Mutating a helical minibinder against an immunoglobulin V-set protein

A phenylalanine stands out from a β-strand of the target, an immunoglobulin V-set domain-containing protein from Boreoeutheria. The site also takes in neighbouring strands, polar loops and a leucine-rich helical stretch. The binder is a helical miniprotein of 81 residues.

Target sequence: MESLSAPSHRGLVPWQGLLLAASLLTFWSLPTTAQLTIESVPPNAAEGKDVLLRVHNLPGDLRGYTWYKGEIVDSNHKIVSYVIDTQKITPGPAYSDRETIYPNGSLLFQNVTLKDTGYYTLLATDKNFQSKPVTGQLHVYRE

Starting binder: SKDKEEKKEEIKKKMKERLKKRYEKRVKILEKTFEKALKDAGDDDKDEIKKIKKKALKALDSEHDFMVEFMFAVVDDLFDD

Co-folded model of the target and the binder:
């Protein structure tokens, strides 16, 4: 006897677990961090030049920032973090001595190489220690 | 001074331990959620659920790392001359 209140298709149950896990990770996310965007300046950079990953729509109640190389938040790929309250800067395993983080969260790459092409993820953390990642892109070309 | 530095490090150690307990509790909740999802899933969906779990655990770990960094920065600032 099948119950109408129980799912009979196994494909729908994994989505319930995903939704619960996503809620656990993101239920404290600020709506304004969802609007935060990253702009590469310049949009396409020649090898050897400087590039700024500029942050737009920064909310006013942040505690700090962490930048990661890649599309996901992964501690092994942390570049640098900044604690706003103290202005403390902390390099991570992916720091290359060519990056500078600013108080508004923007990240400057000096003397870019072709290997710098790729995605970079900013994790902005609010006063309640809630955060949402935002991913930007940097493109380096050889002239 | 030396006594000030020892007190600072003691505070950081105790706060780090408290944050670790918070982190471990959240990991346990997340793992129970995914354990239930995997138990109910068809075989075709299990690999995707595991990938999502891995990403969620990495996000939780990274959030914890920032909380520790923030706490260390605040404690350092309180003890600076």
């Amino acid at each position: 006897m099948e119950s109408l209140s129980a799912p009979s298709h196994r494909g729908l149950v994994p989505w319930q677990g995903l939704l619960l896990a996503a809620s656990l990770l993101t239920f404290w996310s600020l709506p304004t961090t969802a609007q935060l965007t990253i702009e590469s300046v310049p949009p396409n950079a020649a090898e050897g030049k400087d590039v700024l990953l500029r942050v737009h729509n920064l909310p006013g109640d942040l505690r700090g920032y962490t930048w990661y190389k890649g599309e996901i938040v992964d501690s092994n790929h942390k570049i640098v973090s900044y604690v706003i309250d103290t202005q403390k800067i902390t390099p991570g395993p992916a720091y290359s001595d060519r990056e500078t983080i600013y108080p508004n969260g923007s990240l400057l790459f000096q003397n870019v190489t072709l290997k710098d092409t790729g995605y970079y993820t900013l994790l902005a953390t609010d006063k309640n220690f809630q955060s949402k990642p935002v991913t930007g892109q940097l493109h380096v070309y050889r002239e | 001074s030396k006594d000030k530095e020892e007190k600072k490090e003691e505070i950081k150690k105790k706060m780090k331990e408290r944050l670790k307990k918070r982190y471990e509790k959240r990991v346990k909740i997340l793992e129970k959620t995914f354990e239930k999802a995997l138990k109910d899933a068809g075989d075709d969906d299990k690999d995707e659920i595991k990938k999502i779990k891995k990403k969620a655990l990495k996000a939780l770990d990274s959030e914890h790392d920032f909380m520790v960094e923030f706490m260390f920065a605040v404690v350092d600032d309180l003890f600076d001359d």

All structures and outcomes here are computed, and none has been confirmed by experiment. Each step mutates the baseline, meaning the best binder design so far.

1. Would you expect A73S to loosen the binder's hold on the target? No, the predicted hold tightens greatly. The starting design cannot be placed reliably on the target, whereas the variant docks with S73, on its second helix, hydrogen bonding to target T86 and resting against target K88. Serine adds a hydroxyl with little extra bulk, which plausibly suits this polar patch. A73S enters the baseline.

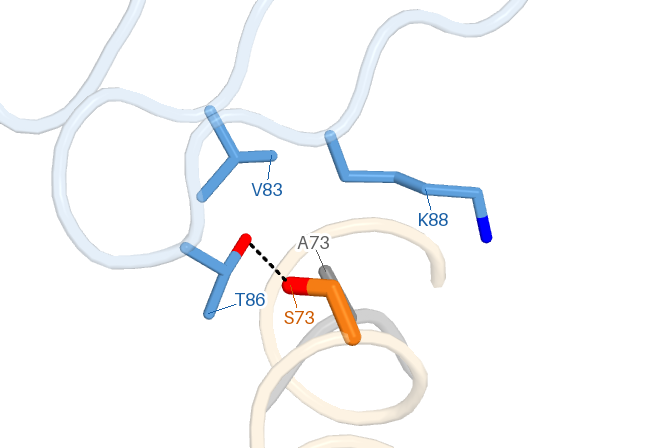
A73S near target V83, T86 and K88, with the old side chain gray, the new one orange and target residues blue. Only one of the repeated predictions is pictured each time, with dashes for its possible hydrogen bonds; the description keeps to bonds found in a majority of the models.

2. Do A59S and F70I together disrupt association with the target? No, they are predicted to promote it. Both lie on the second helix. Binder position 59 leaves target W28 for F27 and gains a hydrogen bond to the backbone of target V73. Binder I70 keeps the phenylalanine's contacts with target R63, V83 and F129, while exchanging D85 for T125. Elsewhere, binder R22 bonds to the backbone of target F129, although binder K58 loses its salt bridge to target D74. The added hydroxyl or the more compact hydrophobic side chain could be responsible, and both mutations carry forward.

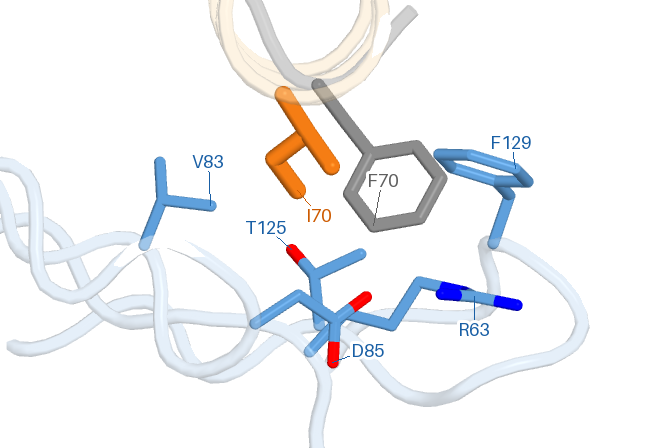
F70I among target R63, V83, D85, T125 and F129.

3. Is R26H with E69A a gain, a loss or neutral for binding? It is a large predicted loss. In the baseline, R26 on the first helix only grazes target T26, F27 and W28, while E69 on the second forms a salt bridge with target K78 and a hydrogen bond with target S81. The variant has no dependable placement. Removing the carboxylate seems the likelier cause, since alanine can make neither interaction, but the pair does not isolate it. The baseline stands.

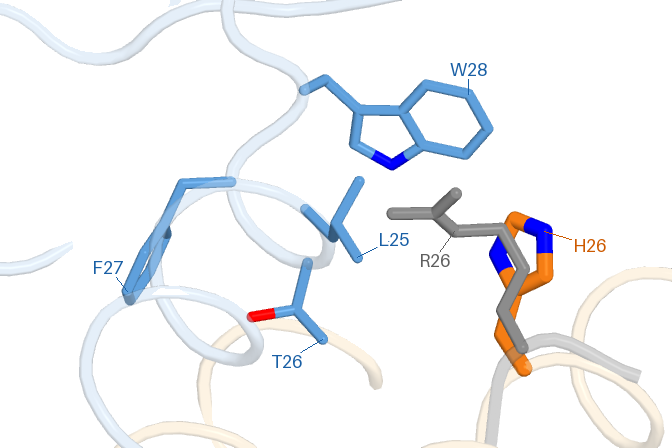
R26H laid onto the baseline pose, beside target L25, T26, F27 and W28.

4. Does E69Y weaken or strengthen binding? It sharply weakens predicted binding. The links to target K78 and S81 disappear, and the binder sits differently, with Y69 hydrogen bonding to the backbone of target V73. This single mutation shows that position 69 matters, probably because a bulky, uncharged ring cannot replace an acid paired with lysine. E69 stays.

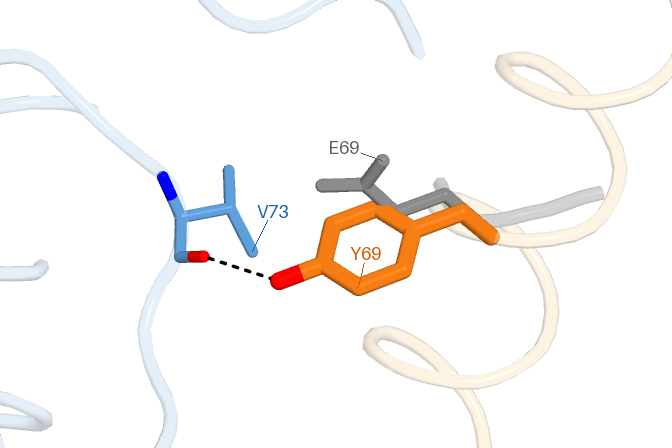
E69Y near target V73, with the old binder laid onto the new pose.

5. Is the effect of F66L with E69I on affinity enhancing, neutral or detrimental? It is computed to be strongly detrimental. Baseline F66, on the second helix, lies across target G64, Y65, T66, S81 and T125, but the variant finds no convincing pose. Losing the acid at binder position 69 fits the previous two steps, though a contribution from F66L cannot be excluded. Neither is kept.

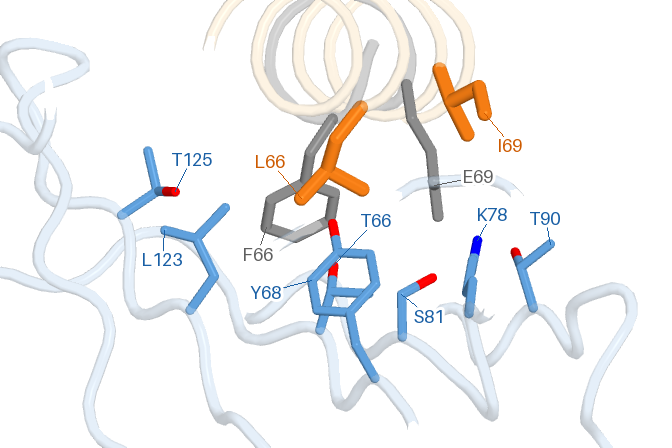
F66L and E69I laid onto the baseline pose, near target T66, K78, S81 and T125.

6. Is the variant with R26M and E63W a poorer binder than the baseline? Yes, it is predicted to be poorer. Binder E63, on the second helix, touches target L123 and hydrogen bonds to target S131. The variant docks differently, with M26 against target L24 and L25, and W63 also against L25. Tryptophan may fit badly where a smaller polar group sat, or the new hydrophobic side chains may draw the binder toward the leucines. Both are dropped.

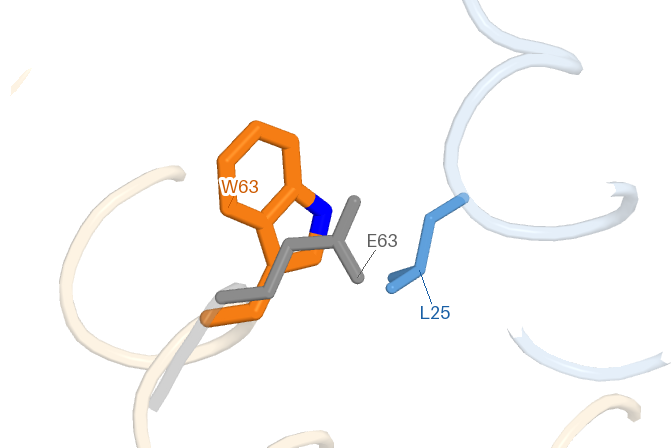
E63W near target L25, with the old binder laid onto the new pose.

7. Would you expect R26L with A41I to loosen the hold? No, the modelled hold is essentially unchanged. Binder L26 makes no lasting contact where arginine made only glancing ones, and I41, in the binder's loop, meets target W15 as alanine did. The first helix trades contacts with target L19 and A22 for others with L18 and L25, apparently an even exchange. The baseline is retained.

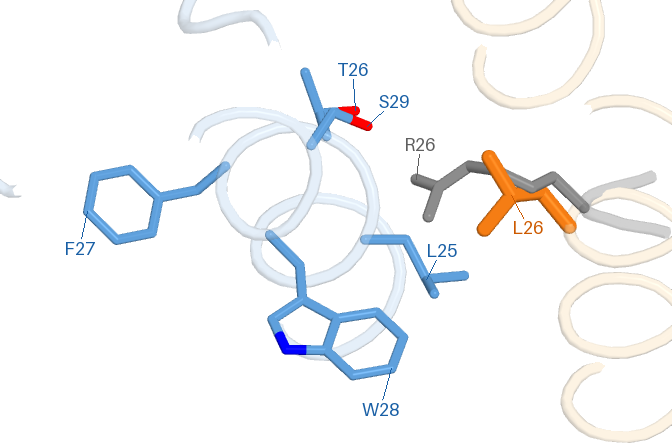
R26L beside target L25, T26, F27, W28 and S29.

8. Does L60V disrupt association? No, predicted association is about the same. Neither leucine nor valine at this second-helix position touches the target consistently, which probably explains the tolerance. A salt bridge appears between binder K58 and target D74, as does a hydrogen bond between binder E69 and target T90, without evident benefit. L60 stays.

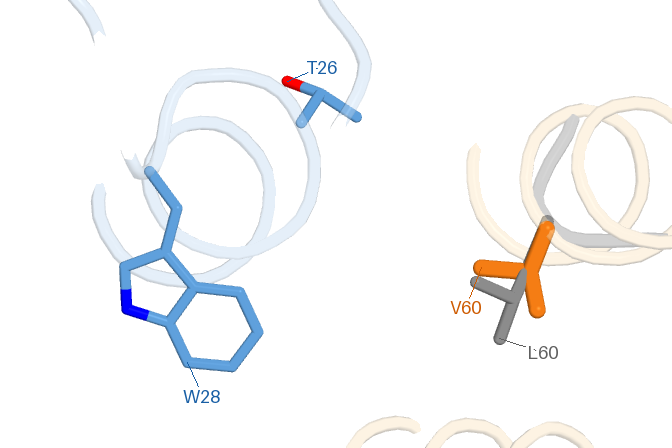
L60V near target T26 and W28.

9. Is F66G a gain, a loss or neutral for binding? It is neutral in the prediction. The ring's broad contact with the target strands gives way to a faint brush with target Y68, and binder E63 loses its hydrogen bond to target S131. Binder I70 now reaches target G64, while binder M15 and M71 reach target F129. These may compensate, but the contacts do not fully explain why removing so large a side chain costs so little. The baseline keeps F66.

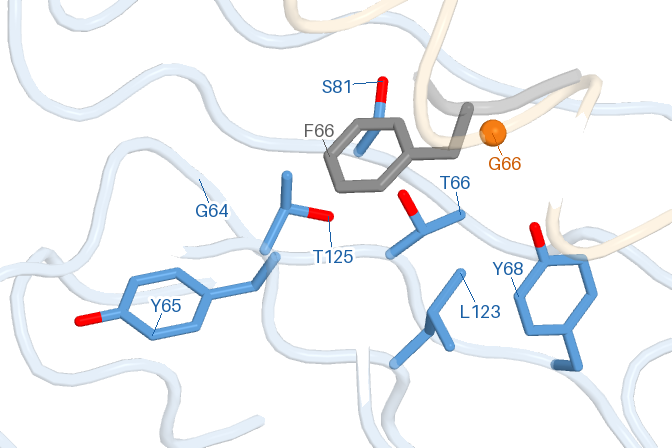
F66G over target G64, Y65, T66, Y68, S81 and T125.

10. Does S62D weaken or strengthen binding? It weakens predicted binding severely. Binder S62, on the second helix, nestles against the target loop of V73, D74 and S75, hydrogen bonding to both the backbone and side chain of S75. With aspartate, no reliable pose emerges. A larger, negatively charged group probably suits this close fit beside target D74 poorly. S62 stays.

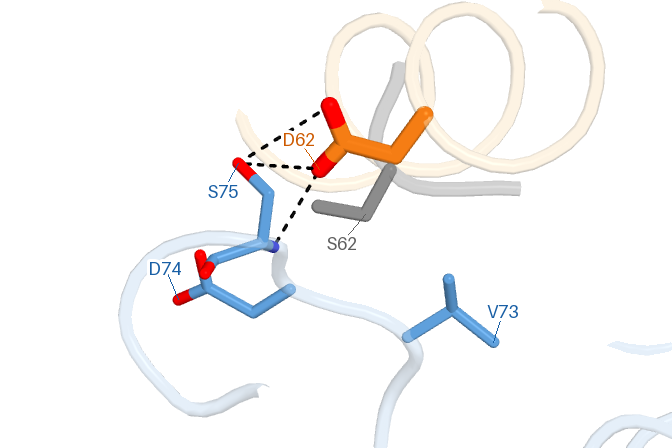
S62D beside target V73, D74 and S75.

11. Is F34L with S62R enhancing, neutral or detrimental to affinity? The predicted effect is highly detrimental. In the baseline, F34 on the first helix rests on target L19, and S62 bonds to target S75. The variant cannot be positioned with confidence. Arginine might have complemented target D74, so the result suggests that size matters at binder position 62 as well as charge, although F34L may share the blame. Neither carries forward.

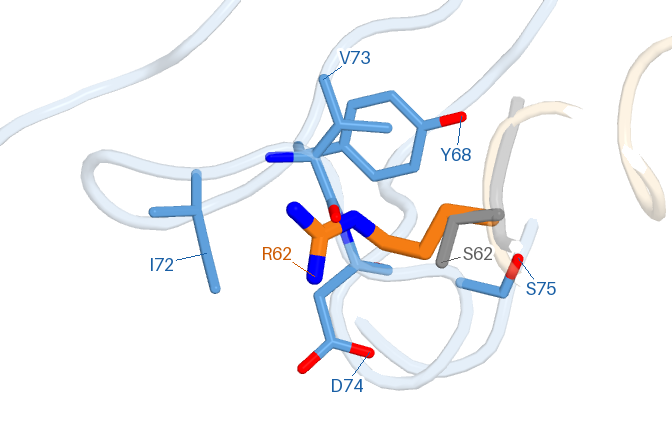
S62R laid onto the baseline pose, near target Y68, I72, V73, D74 and S75.

12. Is the variant with S62D and M67T a poorer binder than the baseline? Yes, it is predicted to be far poorer. Binder D62 still hydrogen bonds to target S75, but its charge lies close to target D74, supporting the idea of repulsion. T67, on the second helix, touches target F129 as methionine did, while the first helix loses contacts with target L19 and A22. S62D is damaging alone, and M67T offers no rescue. Both are discarded.

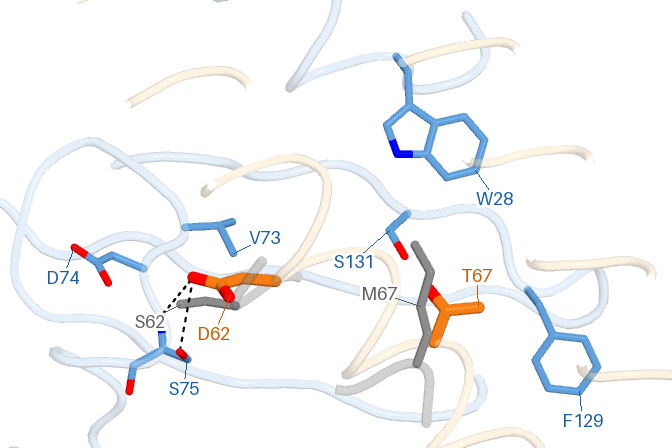
S62D and M67T with target V73, D74, S75 and F129.

13. Would you expect L30H with E63Q to loosen the hold? No, the modelled hold tightens. On the first helix, L30 simply leans on target T26, whereas H30 hydrogen bonds to that side chain and to the backbone of target A22 and T26, and also touches L25. Binder Q63 stays against target S131, giving up the hydrogen bond there and the contact with target L123, but bonding to the backbone of T26. Both new side chains can donate hydrogen bonds, which may suit the end of this target helix, though their contributions cannot be separated. Both join the baseline.

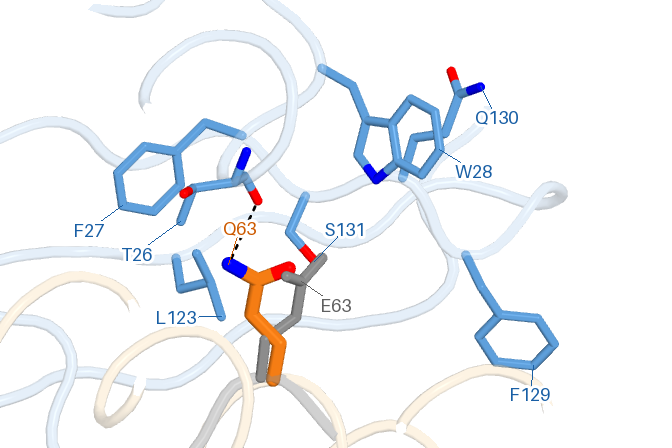
E63Q among target T26, W28, L123, F129 and S131.

14. Do D45N and S62D disrupt association? Yes, predicted association is badly disrupted. Binder position 45, early in the second helix, moves from target W15 to P14, and binder D62 again sits near the like charge of target D74. The pose shifts, and binder R22 and R26 lose hydrogen bonds to the backbone of target F129 and T26, respectively. Step 10 makes S62D the main suspect, leaving the effect of D45N unknown. The baseline stands.

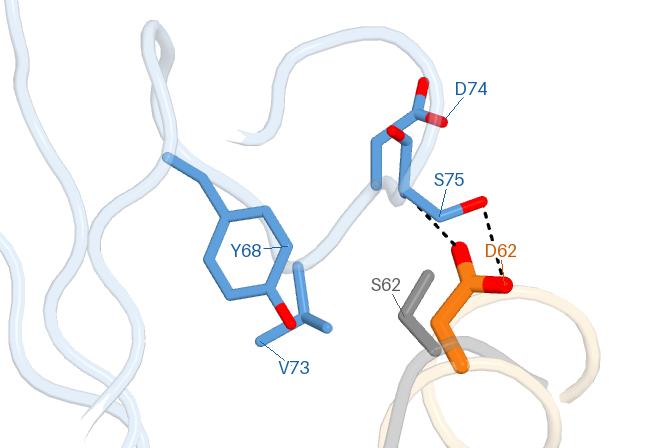
S62D near target Y68, V73, D74 and S75.

15. Is R26K with T33I a gain, a loss or neutral for binding? The prediction is neutral. In this baseline, R26 hydrogen bonds to the backbone of target L25 and T26 and lies against W28, whereas K26 merely skims target F129. Further along the first helix, I33 keeps threonine's contact with target L18 and adds A22. Better hydrophobic packing may offset the lost bonds. Neither mutation is adopted.

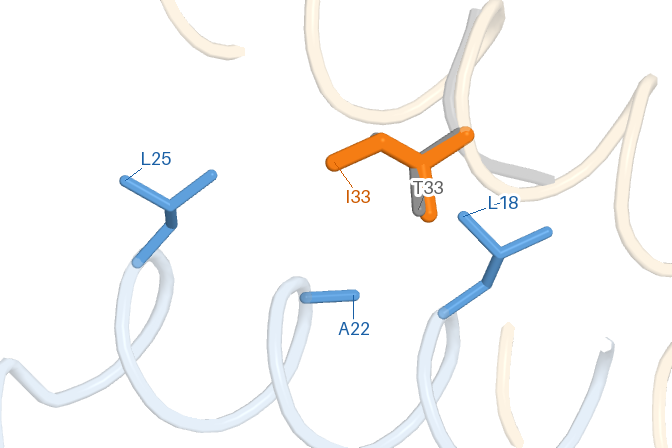
T33I facing target L18, A22 and L25.

16. Do S62D and S73E weaken or strengthen binding? They weaken predicted binding. Binder D62 once more approaches target D74, and the pose shifts. Binder E73 gives up serine's hydrogen bond to target T86 but forms a salt bridge with target K88. The loss is smaller than in the other S62D variants, so that bridge may compensate in part, but S73E is not tested alone. The baseline is unchanged.

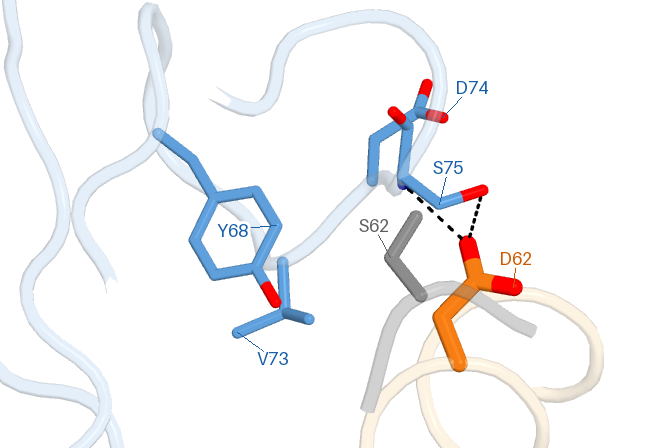
S62D alongside target Y68, V73, D74 and S75.

The best design is the baseline from step 13, carrying L30H, A59S, E63Q, F70I and A73S. Its interface is modelled with confidence, and it is predicted to bind far better than the starting design.

Final binder: SKDKEEKKEEIKKKMKERLKKRYEKRVKIHEKTFEKALKDAGDDDKDEIKKIKKKALKSLDSQHDFMVEIMFSVVDDLFDD

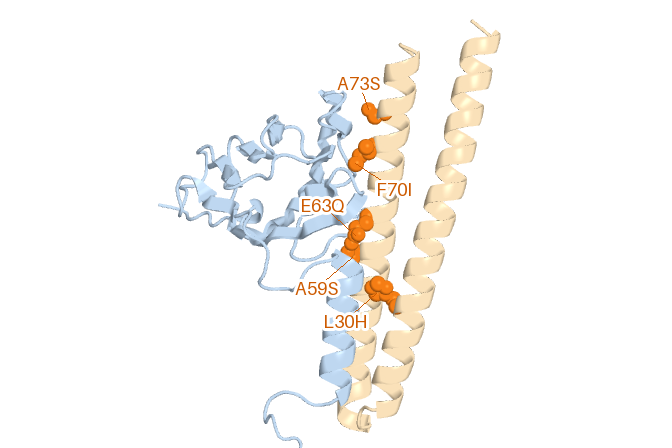
The final complex, with the target pale blue, the binder pale orange and the side chains that differ from the start as orange spheres.

The predictions favor a binder whose second helix places a few polar groups precisely. These are a small serine at 62 against target S75, a glutamate at 69 facing target K78 and S81, and a serine rather than alanine at 73 beside target T86. Single mutations support each choice. The predictions also favor two pairs whose members are not tested separately: S59 with a hydrophobic I70 between target V83 and F129, and the hydrogen bond donors H30 and Q63 around target T26.

Binder F34, A37, I49 and I52 supply nonpolar contact with the target's leucine-rich helix, although their individual worth is untested. Binder positions 60 and 66 tolerate valine and glycine, respectively, and some paired changes at 26, 33 and 41 make little difference. The predictions argue against aspartate at 62 next to target D74, probably against bulky residues there too, and against replacing the acid at 69 with a nonpolar or aromatic side chain. They also disfavor methionine at 26 combined with tryptophan at 63.